The target is a DUF4288 domain-containing protein from Bacillales.

Target sequence: MDNIFSVKYLLHSIKSADTIEYGDNEEVFEEVIVLVRDESKESAAKRVISQYEELTYENAAGGMTTWHFVQVLDCFELVAEIQGDIDFKEVYSRYILVGTGTTPDEVIRDYSLDK

Starting binder: MALDGKLAVKIFDSNGNEVYVVPEEYDEDEVLARVYDEDDELLAELIIDKKTEEVVKFENYAKEDEEYSKLVERIANNGDFIVLILALFDLIYN

Here is the predicted structure of the unmutated complex.
């Protein structure tokens, strides 16, 4: 039986240059934790990266919003016997609102546990 | 596994120190998390408020071991890790 890992990854909401939106003074990131059945931390993280499908949609201002995958932030091994279909089950997510001009590297530093 | 039959989150620092964080039932409003080393020695206990996602009580039993003491302090003071503990508790006990 493969092991179970919690994989936390970071997304960045990127808007087209042609949009005007409320809250343009903020950058929006999202952190997500999924469970992955895998043989190792490294493989679990790689699978999360490889399976991510970028989402692009028209936002309320008439522009486009794309959720860009930034990177995996943390990966922890769970020692448990959890039954059922848990592969790629999302167990947590939240938006991270930061000031305009905040870089992805600043968010990565502030929101990674294992650094 | 050091803790038979329970869920544990394995935390591994850059020095090779390894701890197991075990979320447990405590009461309706709070989660108890215990931190153990590889030999089942209790290193710390945390009481976490489910609504505020804050640690309301923290006991560090590892003060004589500088590296383990720093590791449990880091776990207890990192709000993102506290949220992970709560999410996993909810998954198991829901």
């Amino acid at each position: 039986m493969d092991n179970i890992f919690s994989v936390k990854y970071l997304l960045h909401s990127i808007k087209s240059a042609d949009t005007i939106e409320y809250g343009d003074n903020e950058e929006v990131f999202e952190e997500v934790i999924v469970l992955v059945r895998d043989e190792s931390k490294e493989s679990a993280a790689k699978r999360v990266i490889s399976q991510y499908e970028e989402l692009t949609y028209e936002n309320a201002a008439g522009g486009m919003t794309t959720w860009h995958f930034v990177q995996v932030l943390d990966c922890f091994e769970l020692v448990a016997e959890i039954q059922g279909d848990i592969d790629f089950k999302e167990v947590y997510s939240r938006y991270i609102l930061v000031g305009t001009g905040t870089t992805p590297d600043e968010v990565i530093r502030d929101y990674s546990l294992d650094k | 596994m050091a803790l038979d039959g329970k869920l544990a989150v394995k935390i591994f620092d850059s020095n090779g120190n390894e701890v197991y964080v075990v979320p447990e039932e405590y009461d309706e409003d709070e989660v108890l998390a215990r931190v153990y080393d590889e030999d089942d020695e209790l290193l710390a206990e945390l009481i976490i408020d489910k609504k505020t996602e804050e640690v309301v009580k923290f006991e560090n039993y590892a003060k004589e071991d500088e590296e383990y003491s720093k590791l449990v302090e880091r776990i207890a003071n990192n709000g993102d890790f506290i949220v992970l503990i709560l999410a996993l508790f909810d998954l198991i006990y829901n």

All structures and outcomes here are computed rather than measured, so read every effect on binding as a prediction.

## Trial 1: Positions 8 and 10

What do A8F and K10N do together in the binder's first strand?

The pair comes out behind the starting design in the prediction. Binder Ala8 and Lys10 make backbone hydrogen bonds with target Val79 and Glu77, respectively, and Lys10 adds a salt bridge to Glu77. The variant cannot be placed reliably on the target, and neither replacement can be blamed alone. The start remains the baseline, the best design so far, on which each trial builds.

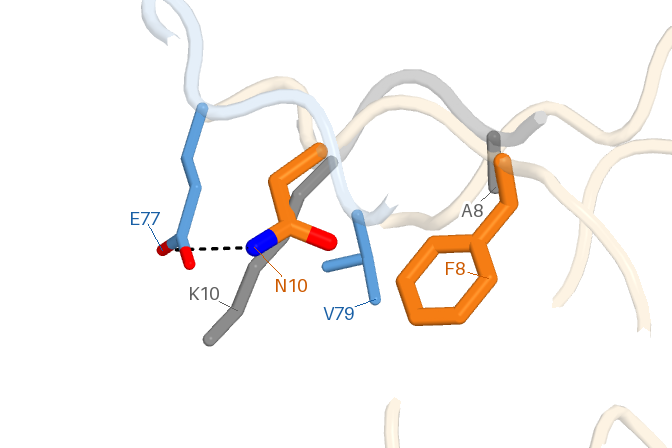
K10N and A8F near target Glu77 and Val79, with old side chains in gray, new ones in orange and target residues in blue. Only one of the repeated predictions is pictured each time, with dashes for its possible hydrogen bonds; the discussion ignores those that don't recur across predictions.

## Trial 2: Position 80

How does D80T fare in the binder's second helix?

The prediction hardly moves, and the baseline stays. Binder Asp80 forms salt bridges with target Lys8 and Arg94 but sits near the negatively charged Glu31. Neutral threonine touches and hydrogen bonds to both Lys8 and Glu31. Relief from repulsion may roughly offset the lost salt bridges.

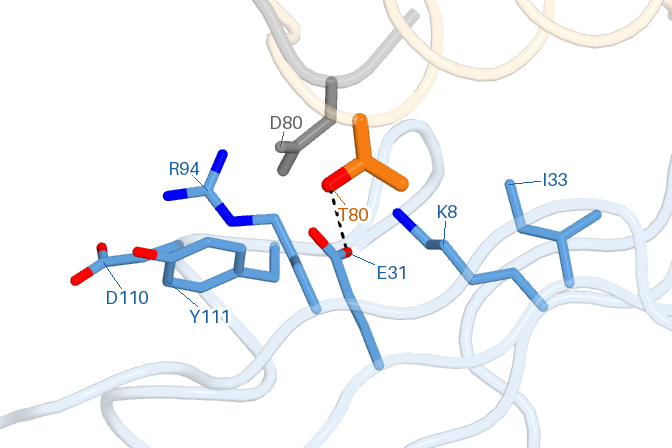
D80T among target Lys8, Glu31 and Arg94.

## Trial 3: Position 83

Does V83I, in the same helix, change anything?

It performs about the same in silico and is not kept. Valine and isoleucine both rest against target Tyr92, so the extra carbon finds no new partner.

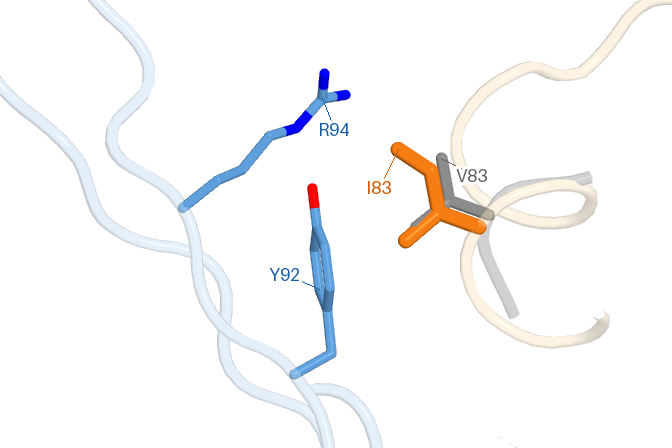
V83I beside target Tyr92 and Arg94.

## Trial 4: Position 8

What follows when A8E puts a negative charge on the first strand?

The design is level with the baseline by the score and is set aside. Glutamate keeps the backbone bond to target Val79 and also leans against that residue. Binder Ile11 and Ser14 gain contacts with target Leu113 and Asp114, while binder Leu91 loses target Lys89, with no net benefit.

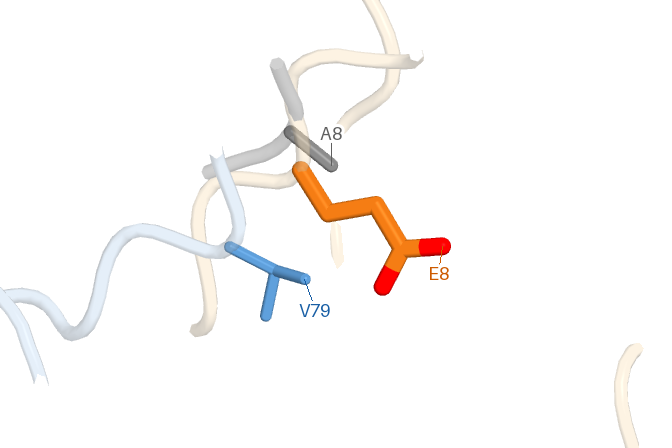
A8E beside target Val79.

## Trial 5: Positions 8 and 83

What about A8K in the strand with V83L in the helix?

The modelled interaction is essentially unchanged, so the baseline stands. The lysine holds the backbone bond and touches target Val79, while the leucine still meets target Tyr92. Position 8 appears to accept either charge, plausibly because its hydrogen bond uses the main chain.

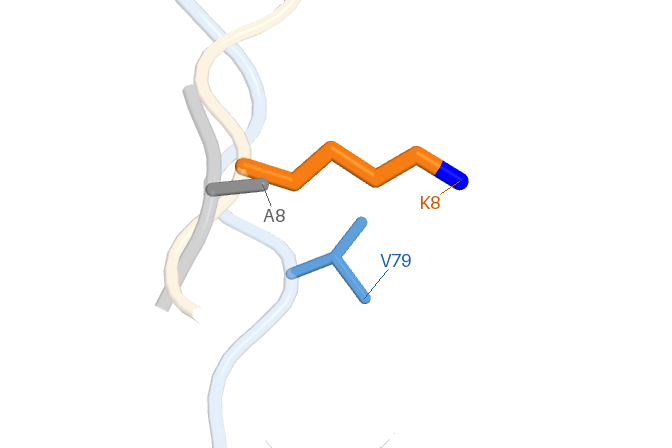
A8K next to target Val79.

## Trial 6: Positions 87 and 88

How does the second helix respond to A87I and L88N?

The variant underperforms in silico and is dropped. In the baseline, binder Ala87 only grazes target Val91 and Tyr92, while binder Leu88 lies against target Leu78. No dependable arrangement emerges for the new complex. Isoleucine might crowd the interface, or polar asparagine might spoil a hydrophobic contact, but the trial cannot separate these effects.

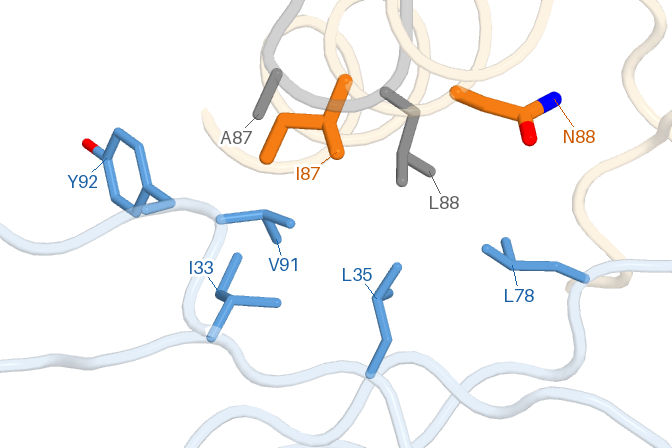
A87I and L88N with target Leu78, Val91 and Tyr92.

## Trial 7: Position 80

What happens with D80S in the second helix?

The modelled interaction gets much stronger, and this design becomes the baseline. Serine trades aspartate's salt bridges for a hydrogen bond to target Lys8 and contact with Tyr92. Nearby, binder Ile75 reaches target Leu113, binder Leu88 reaches target Leu35, and binder Leu84 exchanges target Phe76 for Ser6.

Removing the charge beside target Glu31 is unlikely to be the whole explanation, since threonine does that too. Serine's smaller size may let the helix settle more snugly.

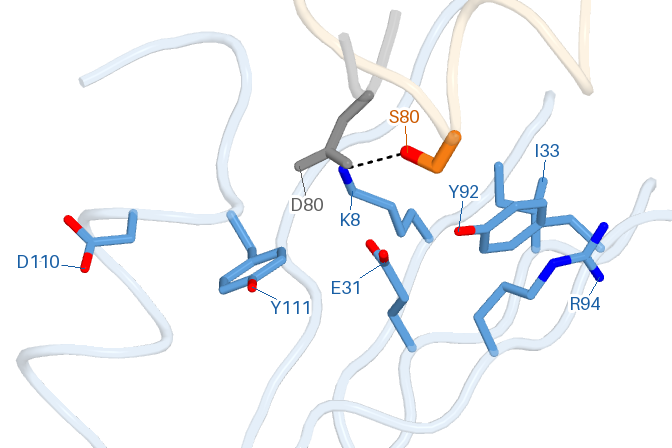
D80S among target Lys8, Glu31, Tyr92 and Arg94.

## Trial 8: Position 78

How does N78M fare in the loop before the second helix?

It comes out ahead in the prediction and joins Ser80 in the baseline. Asparagine touches only target Leu113, whereas the longer, flexible methionine lies along Tyr111, Ser112 and Leu113. Binder Arg74 also gains a hydrogen bond to the backbone of target Arg109, and target Leu113 swaps binder Phe81 for Ile11. A better fit against this end of the target chain may account for the gain.

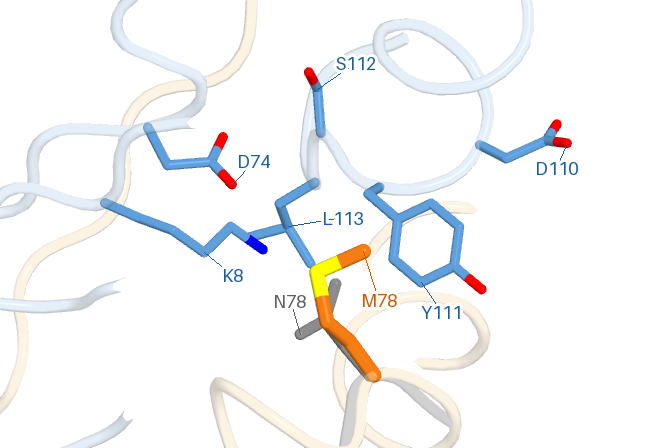
N78M alongside target Tyr111, Ser112 and Leu113.

## Trial 9: Positions 10 and 78

What comes of pairing K10F in the strand with M78S in the loop?

The result is a near tie by the score, and neither is carried forward. Phenylalanine keeps the backbone bond to target Glu77 but shifts its packing to Val79. Serine retains only target Leu113 from methionine's partners. Either the replacements offset each other, or methionine's wider reach is not essential.

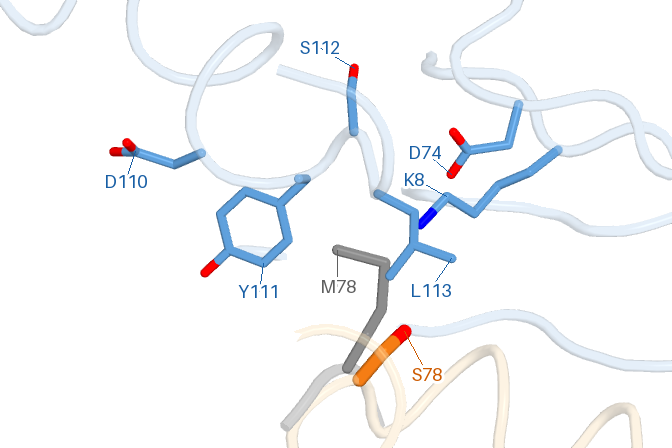
M78S near target Tyr111, Ser112 and Leu113.

## Trial 10: Positions 8 and 80

Where do A8F in the strand and S80Q in the helix leave the design?

It falls far behind in the prediction, and the baseline holds. Phenylalanine preserves alanine's contacts with target Val79. Glutamine keeps serine's contacts with target Lys8 and Tyr92 and now also presses on Lys8, while the binder loses contacts with target Leu113 and Asp114. Crowding at position 80 would fit the serine and threonine results, but A8F, also part of the unfavorable first trial, may contribute.

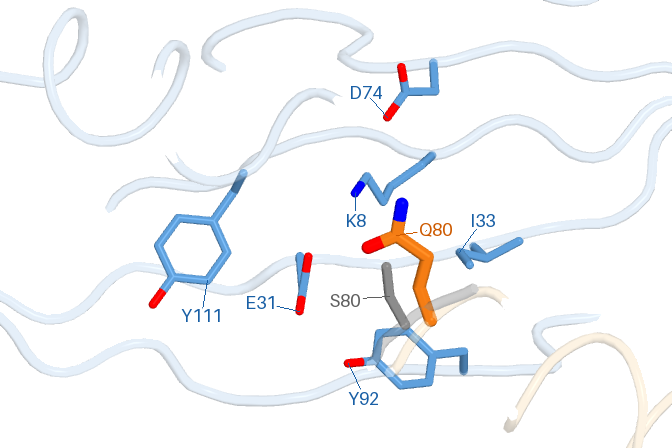
S80Q among target Lys8, Glu31 and Tyr92.

## Trial 11: Position 7

Does L7F matter in the loop before the first strand?

It makes little difference in silico and is not adopted. Leucine only brushes target Val79 and Ala80 in this baseline, while the larger ring settles against Ala80. Elsewhere, binder Met78 loses its contact with target Tyr111.

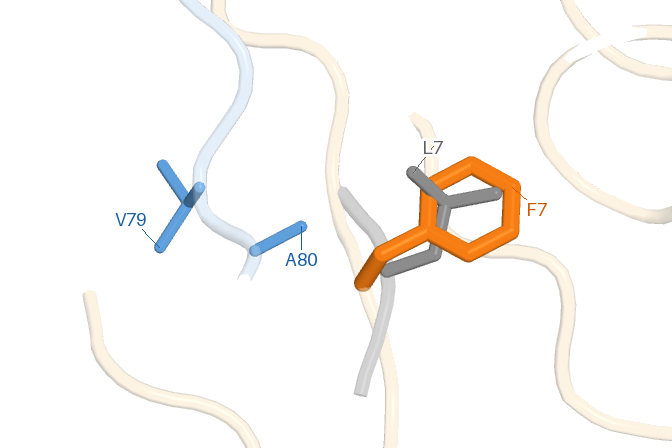
L7F beside target Val79 and Ala80.

## Trial 12: Position 78

What does an aromatic ring, M78Y, do in the loop before the second helix?

The modelled interaction gets much weaker, so methionine stays. Tyrosine still touches target Ser112 and Leu113, reaches Phe76, and hydrogen bonds to Lys8, Asp74 and the backbone of Tyr111 and Leu113. Binder Arg74 loses its bond to target Arg109, but the contacts do not readily explain so large a drop. Fitting a rigid ring against charged groups may cost more than the new bonds return.

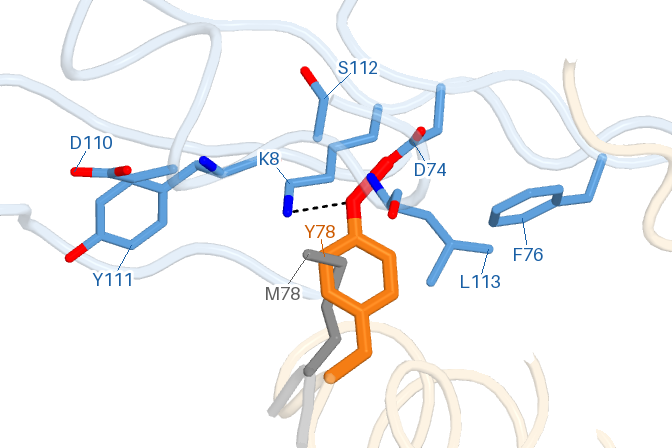
M78Y among target Lys8, Asp74, Phe76 and Leu113.

## Trial 13: Positions 79 and 92

How do G79E and I92Y fare at opposite ends of the second helix?

Together they outperform the baseline in silico, and both are carried forward. Glycine scarcely meets target Tyr92, whereas glutamate forms a salt bridge with target Arg94. At binder position 92, isoleucine's contact with target Ile82 gives way to tyrosine lying against Ala80 and Glu81. Either the charge pairing or the ring's broad surface could help, and this trial isolates neither.

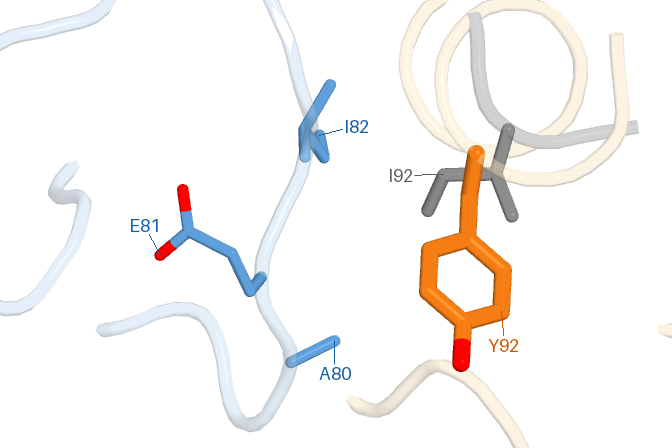
I92Y beside target Ala80, Glu81 and Ile82.

## Trial 14: Position 20

What is the effect of Y20R in the binder's second strand?

The prediction stays about even, and tyrosine is retained. Binder Tyr20 rests on target Val79, while arginine finds no lasting partner. Other contacts shift in both directions, so this ring's contribution appears small or easily replaced.

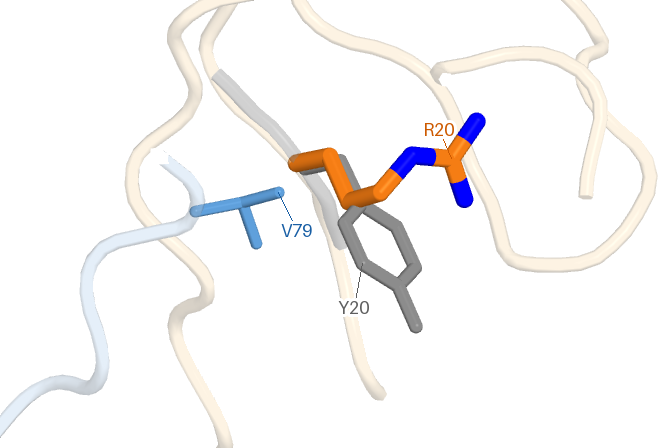
Y20R near target Val79.

## Trial 15: Positions 10 and 78

How does K10R in the strand combine with M78Q in the loop?

The variant is comparable by the score, leaving the baseline in place. Arginine preserves both the backbone bond and the salt bridge to target Glu77. Glutamine, flexible and similar in length to methionine, still touches target Leu113 and adds a hydrogen bond to Lys8. Meanwhile, binder Arg74 loses bonds to the backbone of target Arg109 and Asp110.

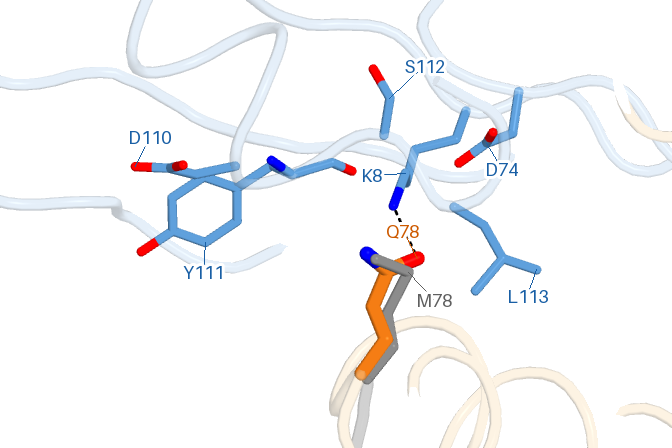
M78Q with target Lys8 and Leu113.

## Trial 16: Positions 8 and 83

What do A8M in the strand and V83F in the helix bring?

The pair is inferior by the score and is discarded. Methionine keeps the backbone bond and leans on target Val79, which loses contact with binder Tyr20. Phenylalanine meets target Tyr92, as valine does, and extends to Arg94. Since position 8 tolerates other long side chains, the ring at 83 is the likelier burden, though it is never tested alone.

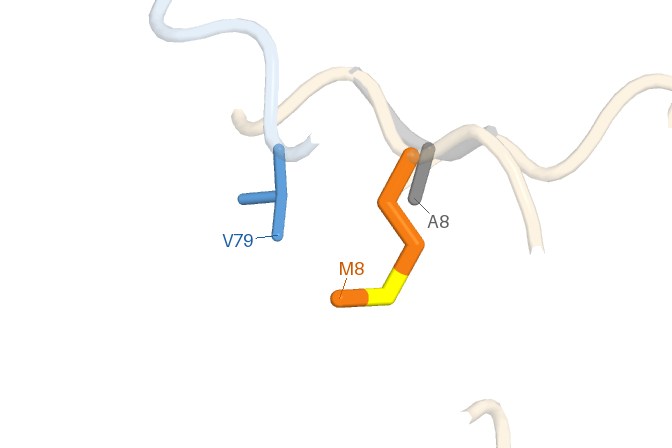
A8M beside target Val79.

## Trial 17: Positions 63 and 79

What follows from two charge reversals, K63E in a loop and E79K in the second helix?

The modelled interaction holds steady, and the baseline is unchanged. Binder position 63 has no consistent target contact with either residue. Lysine at 79 gives up the salt bridge to target Arg94 and only skims target Tyr92. That bridge therefore seems dispensable, which suggests, without proving, that I92Y matters more in trial 13.

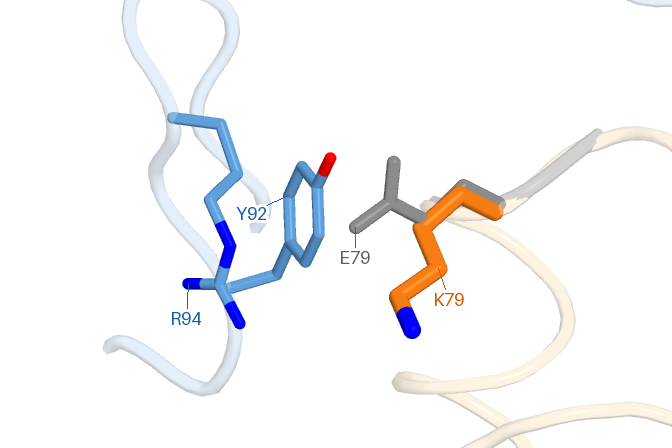
E79K near target Tyr92 and Arg94.

## The resulting design

The best design overall comes from trial 13. It carries N78M, G79E, D80S and I92Y, comes out far ahead of the start in the prediction, and has a confidently modelled interface.

Final binder: MALDGKLAVKIFDSNGNEVYVVPEEYDEDEVLARVYDEDDELLAELIIDKKTEEVVKFENYAKEDEEYSKLVERIANMESFIVLILALFDLYYN

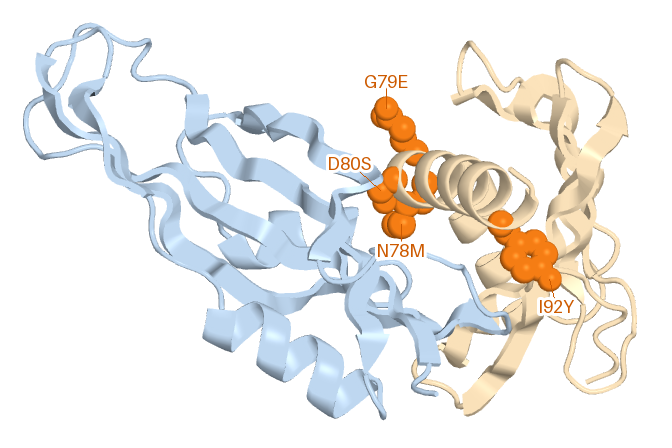
The whole final complex, with the target in pale blue, the binder in pale orange and side chains that differ from the start as orange spheres.

The predictions favor a binder that pairs a strand with the target and lays a helix across its sheet. Binder positions 8 and 10 supply backbone hydrogen bonds to target Val79 and Glu77 and tolerate several side chains. On the helix, hydrophobic Phe81, Leu84, Leu88 and Leu91 cover a target surface that includes Phe76, Ile33, Leu35, Leu78 and Ile82. Valine, isoleucine or leucine suits binder position 83.

The clearest preference is for small, neutral serine at binder position 80, within hydrogen bonding reach of target Lys8. At 78, methionine against target Leu113 is favored over asparagine, though serine and glutamine hold level in paired replacements. Binder Glu79 and Tyr92 are favored together, with the charge at 79 apparently unimportant.

The predictions argue most directly against tyrosine at 78, despite its added contacts. They also disfavor A8F with K10N or S80Q, A87I with L88N, and A8M with V83F, so bulk at these sites and the loss of hydrophobic Leu88 call for caution.